# Fitting a Minibinder to a COQ10 START Domain Protein

How can a helical binder cover exposed aromatic rings while satisfying the charges around them? That is the problem posed by this site on the coenzyme Q-binding protein COQ10 START domain-containing protein from Paenibacillaceae, where tryptophans and phenylalanines lie among arginines, a lysine and a glutamate.

Target sequence: MRTYNEAAMQAAPEQVFRLASEVERWPRHLDHYRSVRFRSGEAADGVVEMKAYRPFGALRWPVWWVSEMRMEPDRGRIVYRHIEGVTSGMDVEWIVEPHEGGSRAIIVHEWKQPPVGRLAASGIIGPGFVHAIAERTLMGLKTAAENGKGGE

Starting 75-residue minibinder: MTRKERALAKLEPEERRSVSAKLDVLVMIPAPSARHDGLHGTDEGNRAHLERTLEANAETIVREFAAEDEARARQ

Computed backbone of the complex, before any changes:
Amino acid sequence: MRTYNEAAMQAAPEQVFRLASEVERWPRHLDHYRSVRFRSGEAADGVVEMKAYRPFGALRWPVWWVSEMRMEPDRGRIVYRHIEGVTSGMDVEWIVEPHEGGSRAIIVHEWKQPPVGRLAASGIIGPGFVHAIAERTLMGLKTAAENGKGGE
Amino acid sequence: MTRKERALAKLEPEERRSVSAKLDVLVMIPAPSARHDGLHGTDEGNRAHLERTLEANAETIVREFAAEDEARARQ
Repeated sequence: MRTYNEAAMQAAPEQVFRLASEVERWPRHLDHYRSVRFRSGEAADGVVEMKAYRPFGALRWPVWWVSEMRMEPDRGRIVYRHIEGVTSGMDVEWIVEPHEGGSRAIIVHEWKQPPVGRLAASGIIGPGFVHAIAERTLMGLKTAAENGKGGE
Repeated sequence: MTRKERALAKLEPEERRSVSAKLDVLVMIPAPSARHDGLHGTDEGNRAHLERTLEANAETIVREFAAEDEARARQ
């Protein structure tokens, strides 16, 4: 399973990368995130627990995962590997790059070898959960970046 | 008949299978401790809580999944 999300943002790549990498601040800007806390390390190289919602109209369904996380700031790149949660084994890549006087942020999720009991479910988890949550994350970061947030 | 079964029964057979599979994914979310979102401290307790929540909100959840499937089919 592989999903792809992208968004153009009228903000400097450095600002967008800062917002994307300062994950413990996401609940301040992204209303579908409840909590983001490092269990060990930090964004440069750490283990982070993320708790979010998948919305169904006004209903909010809790979702949760733990990832290994590291950054390559000189490449505008952030990578994760999910190590706990229903999507364990999933690889995630963020790329933030210059684009038309602003930025383009890209998120790729890839689940090459889902656990055997989840192989059939991977085609549902991708479009039904992963892509939808990532799209909401990018739209929220776009709003925050274009409103000049991220330094607070 | 449960509220979940009633809501699914309103869908065409292929859509019913698709949405039913998504409902199964919803209740697979592991919650290894009681401190996780106020859920129970066991996997069985957390699953039971999620299944009760799904049952209580079945019409809304099934409708939203079906609407999303229809929107994807138009793209």

Every structure and outcome here is computed, with no affinity measurement behind it. Each round edits the template, the best binder so far.

## Round 1

Leucine 50, in binder helix 3, rests against target Trp61. What does changing leucine 50 to alanine do to binding?

Prediction: Enhanced binding, so this becomes the template. Ala50 still reaches Trp61, and binder Ile29 gains contact with target Phe129. A smaller side chain may let the helices settle differently.

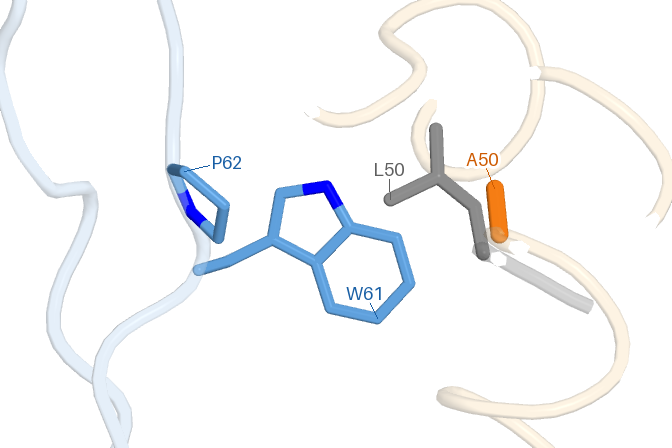
Leucine 50 to alanine near Trp61 and Pro62, with the old side chain gray, the new one orange and target residues blue. The close-ups each come from a single predicted structure, whose polar contacts are dashed; the text follows the consensus of the predictions, so the two can differ.

## Round 2

That alanine touches target Trp61. Would alanine 50 to methionine tighten or loosen the grip?

Prediction: Loosen it, so alanine stays. Methionine reaches both Trp61 and Pro62 on the target, but its bulk, like leucine's, may hinder the surrounding fit.

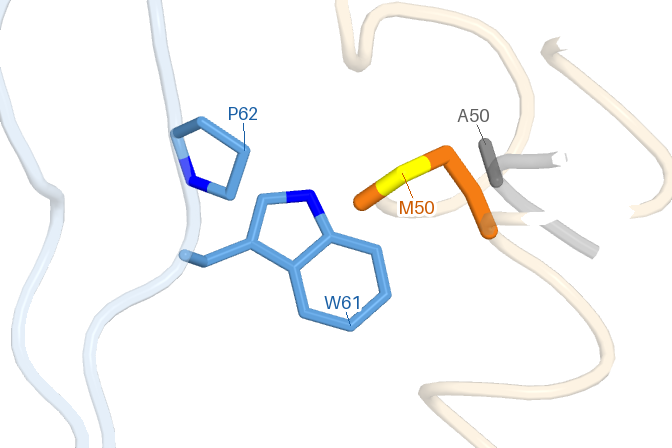
Alanine 50 to methionine beside target Trp61 and Pro62.

## Round 3

Threonine 60, in binder helix 3, grazes target Phe56. If built, would the threonine 60 to phenylalanine variant beat the template?

Prediction: Probably not; it would fall short. The ring lies against target Phe56 and Leu59, added contact that leaves the decline unexplained.

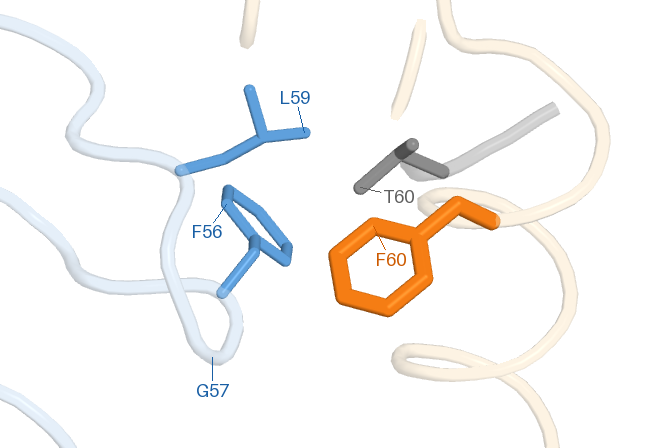
Threonine 60 to phenylalanine near target Phe56, Gly57 and Leu59.

## Round 4

In binder helix 2, Lys22 touches target Ile124, while Val25 meets target Ile124, Ile125 and Phe129. Is lysine 22 to alanine, with valine 25 to isoleucine, worthwhile?

Prediction: Probably not; binding is expected to fall. Ile25 keeps the same partners, while Ala22 only brushes Ile124 and Phe129. Lost lysine packing or isoleucine crowding could be responsible.

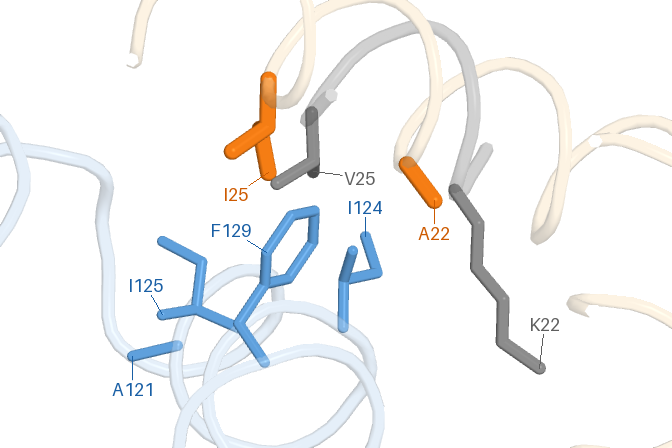
Lysine 22 to alanine and valine 25 to isoleucine near target Ile124, Ile125 and Phe129.

## Round 5

Glutamate 64, in binder helix 3, leans on target Phe56. How does glutamate 64 to isoleucine affect binding?

Prediction: Essentially unaltered binding, so the template stands. Isoleucine also meets Phe56, perhaps just replacing the packing of glutamate's carbon chain.

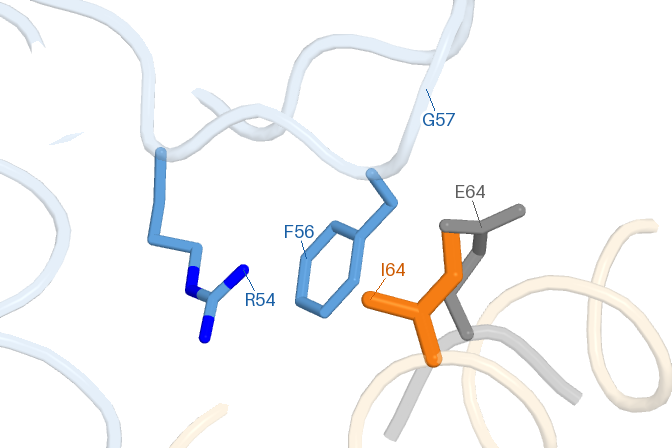
Glutamate 64 to isoleucine near target Arg54, Phe56 and Gly57.

## Round 6

Leucine 26, in binder helix 2, nestles among target Phe56, Trp61 and Phe129. Would leucine 26 to serine strengthen or weaken the hold?

Prediction: Weaken it greatly. The binder can no longer be placed reliably. A small polar group is probably a poor filling for this aromatic cluster.

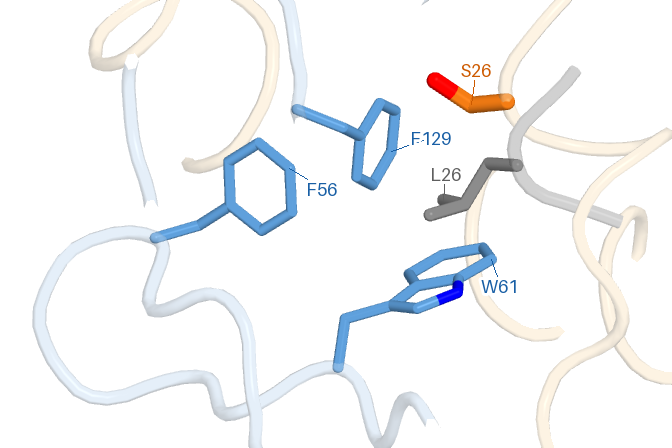
Leucine 26 to serine with target Phe56, Trp61 and Phe129.

## Round 7

The template keeps its leucine among those three rings. Would a leucine 26 to alanine variant outperform it?

Prediction: Probably not; it would fall far short. Ala26 touches target Trp61 and Phe129, with a backbone hydrogen bond to Trp61, but misses Phe56, and binder Val25 loses Phe129. Being nonpolar is apparently insufficient without leucine's reach.

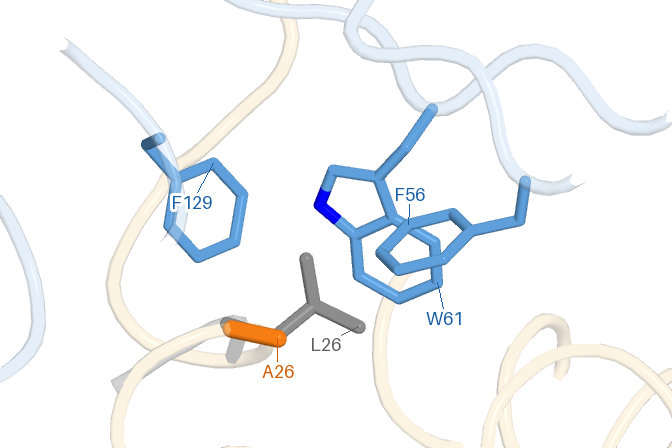
Leucine 26 to alanine with target Phe56, Trp61 and Phe129.

## Round 8

Glutamate 68, in binder helix 3, forms a salt bridge with target Arg54. Is glutamate 68 to glutamine worth making?

Prediction: Probably not; weaker binding is expected. Glutamine hydrogen-bonds to the backbone of target Pro127, and binder Glu64 takes over Arg54. The original charge pair seems more valuable than these replacements.

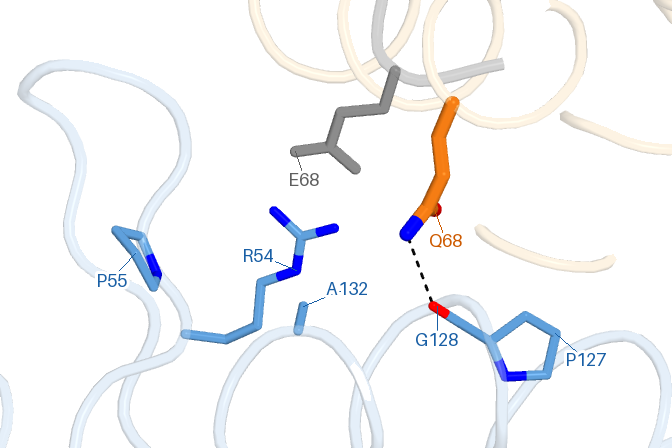
Glutamate 68 to glutamine near target Arg54 and Pro127.

## Round 9

Binder Leu26 and, from helix 3, Phe65 share target Phe56 and Phe129; the leucine also meets Trp61. What follows from leucine 26 to proline with phenylalanine 65 to serine?

Prediction: Greatly reduced binding, with no dependable model of the complex. Proline may distort helix 2 and serine removes a hydrophobic ring, but their effects cannot be separated.

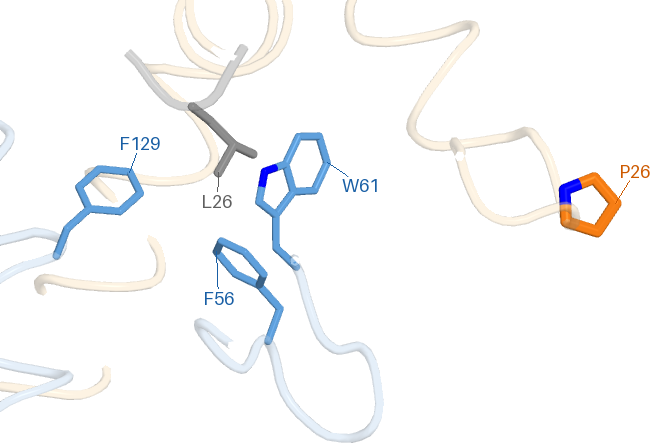
Leucine 26 to proline, laid onto the template's pose, with target Phe56, Trp61 and Phe129.

## Round 10

Binder Glu64 still lies against target Phe56. Would glutamate 64 to leucine tighten or loosen the grip?

Prediction: Loosen it sharply. Leucine touches Phe56 just as the tolerated isoleucine does, so the contacts do not explain the difference.

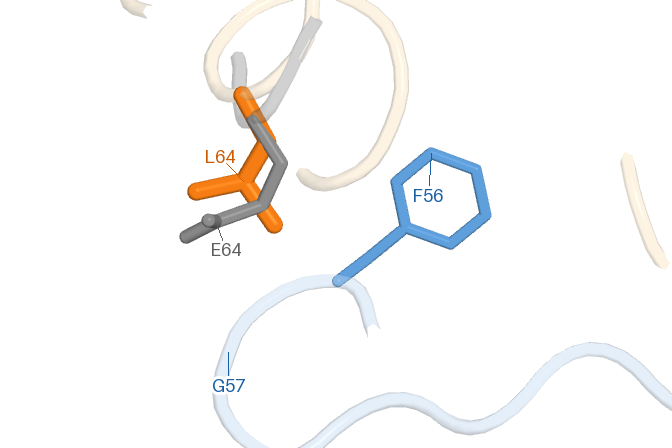
Glutamate 64 to leucine beside target Phe56 and Gly57.

## Round 11

Proline 30, in binder helix 2, has no lasting contact with the target. Would a proline 30 to glycine variant beat the template?

Prediction: Most likely, yes, and it becomes the template. Gly30 skims target Trp61 and Pro62. Binder Met28 gains target Val86 and Val116, and binder Ser33 hydrogen-bonds to target Arg34. Meanwhile, binder Val25 and Phe65 lose target Phe129, and Ala50 eases off Trp61. Removing proline's rigid ring may let the helix reseat.

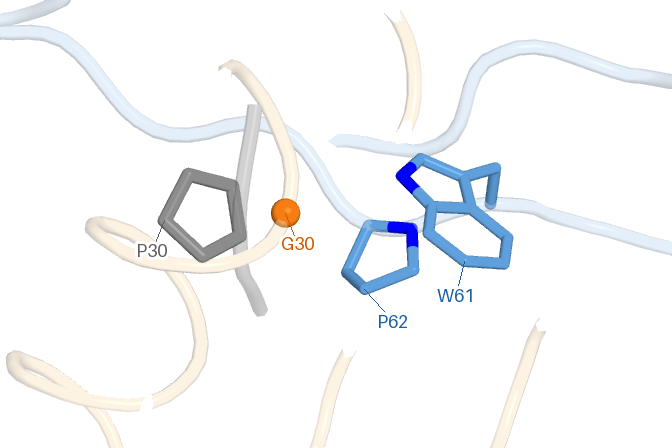
Proline 30 to glycine near target Trp61 and Pro62.

## Round 12

Proline 32, also in binder helix 2, sits against target Trp64. Is proline 32 to aspartate worth it?

Prediction: Probably, yes. A gain in binding is expected, and the edit is kept. Asp32 hydrogen-bonds to Trp64 and packs against it and target Val86. Binder Phe65 and Arg72 pick up target Phe129 and Pro127 respectively, while binder Met28 and Thr60 lose target Val116 and Leu59. The new hydrogen bond and a freer backbone may both help.

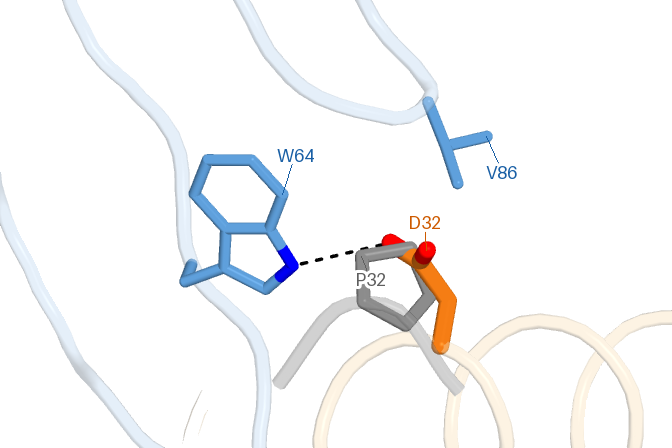
Proline 32 to aspartate beside target Trp64 and Val86.

## Round 13

Isoleucine 29, in binder helix 2, contacts target Phe129. What is the consequence of isoleucine 29 to valine?

Prediction: Binding is about the same, so isoleucine remains. Valine touches target Val63 and Phe129, suggesting that either branched side chain serves.

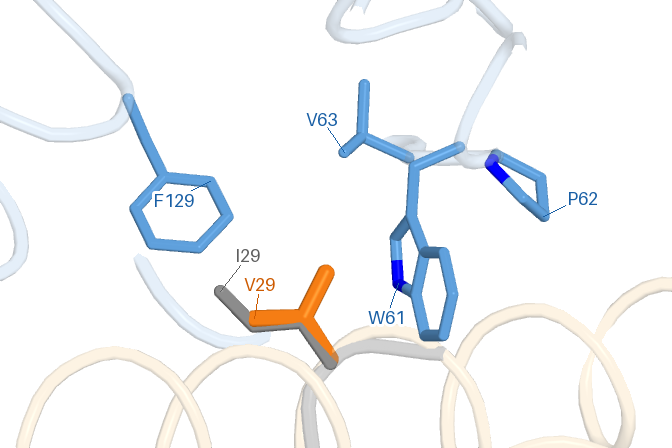
Isoleucine 29 to valine near target Val63 and Phe129.

## Round 14

Binder Leu26 meets target Phe56, Trp61 and Phe129, with a backbone hydrogen bond to Trp61, and binder Thr60 now rests on Phe56. Would leucine 26 to tryptophan with threonine 60 to phenylalanine strengthen or weaken the hold?

Prediction: Weaken it greatly. Trp26 keeps the hydrogen bond but trades Phe56 for target Arg54 and Gly128. Phe60 covers target Phe56 and Leu59, and binder Phe65 loses Phe129. Tryptophan may overfill the cluster, although Phe60 is already unfavorable alone in an earlier template.

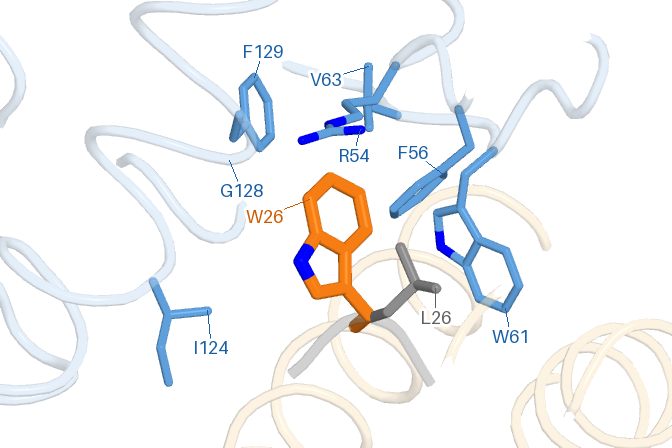
Leucine 26 to tryptophan among target Arg54, Phe56, Trp61 and Phe129.

## Round 15

Binder Ala50 now only brushes target Trp61. If built, would the alanine 50 to proline variant surpass the template?

Prediction: Probably not; it would fall far behind. Proline does press against Trp61, but it lacks a backbone amide hydrogen and probably disrupts helix 3.

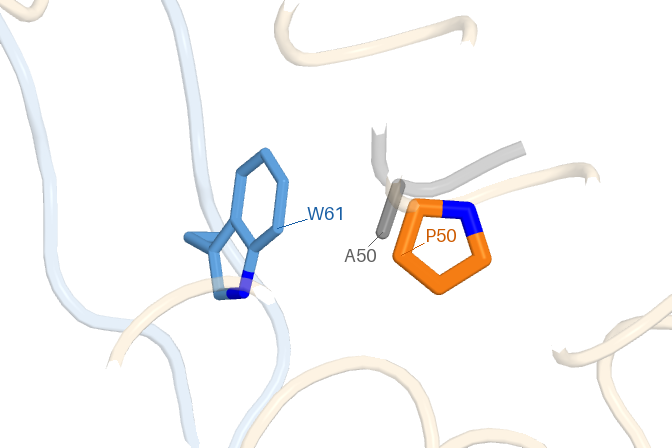
Alanine 50 to proline beside target Trp61.

## Round 16

Binder Gly30 makes faint contact with target Trp61. Is glycine 30 to leucine worthwhile?

Prediction: Probably not; binding is expected to drop. Leucine lies against target Trp61 and Pro62, but binder Leu54 loses Trp61. Added bulk here may displace existing packing.

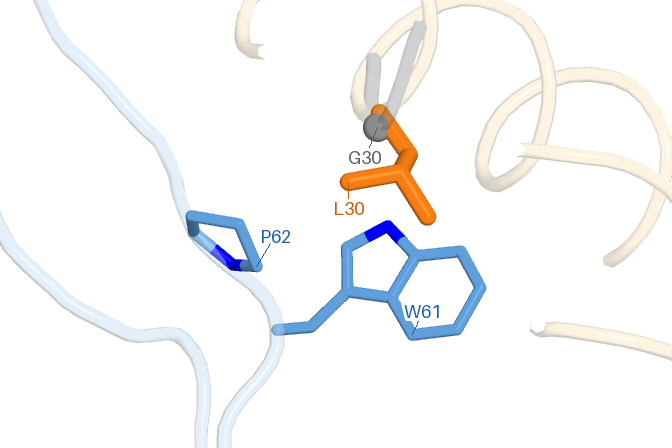
Glycine 30 to leucine near target Trp61 and Pro62.

## Round 17

Binder Thr60 and Glu64 both touch target Phe56, and Glu64 hydrogen-bonds to the backbone of target Gly57. What do threonine 60 to glutamate and glutamate 64 to valine do together?

Prediction: Enhanced binding, and both edits are kept. Val64 rests on Phe56, Glu60 grazes Phe56 and Gly57, and binder Met28 loses target Val86. Compact valine may suit the ring while glutamate stays solvated, but neither edit is tested alone.

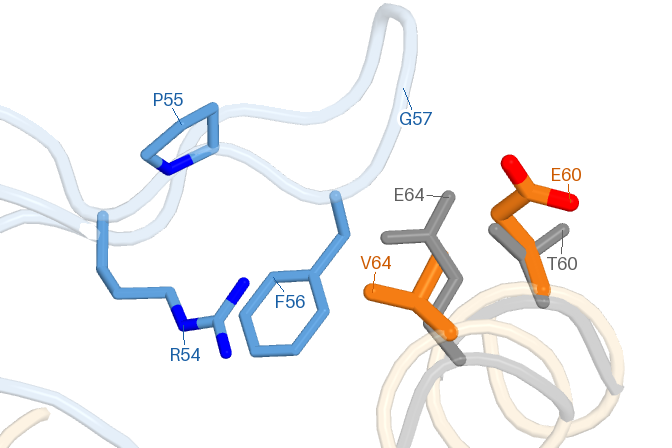
Threonine 60 to glutamate and glutamate 64 to valine near target Phe56 and Gly57.

## What this target wants

The last template is the best overall, predicted to bind far better than the start. It carries leucine 50 to alanine, proline 30 to glycine, proline 32 to aspartate, threonine 60 to glutamate and glutamate 64 to valine.

Final sequence: MTRKERALAKLEPEERRSVSAKLDVLVMIGADSARHDGLHGTDEGNRAHAERTLEANAEEIVRVFAAEDEARARQ

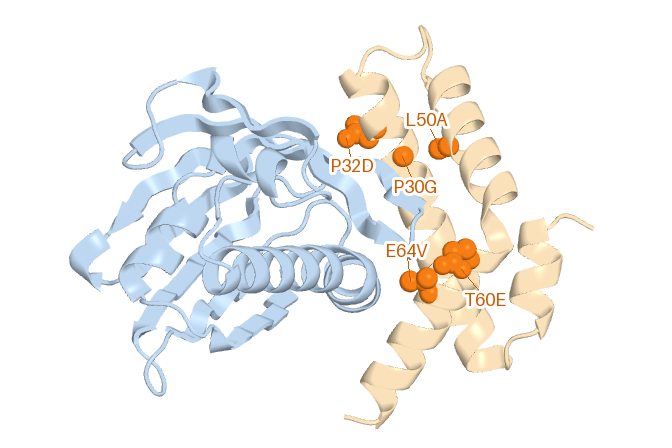
The final complex, with the target pale blue, the binder pale orange and side chains that differ from the start as orange spheres.

The predictions favor a fitted hydrophobic core against target Phe56, Trp61 and Phe129. On the binder, that means leucine at 26, supported by Val25, Leu54, Ile61, Phe65 and isoleucine or valine at 29. They also favor small residues at 30 and 50, and Glu60 paired with Val64.

Around that core, they favor polar partners: binder Asp32 for target Trp64, and binder Glu68 for target Arg54. Binder Asp37, never edited, forms modelled salt bridges with target Arg34 and Lys51.

They disfavor shrinking binder Leu26, neutralizing Glu68, proline at 30, 32 or 50, leucine at 64, and large hydrophobic residues at 30, 50 or 60, even when those touch more of the target.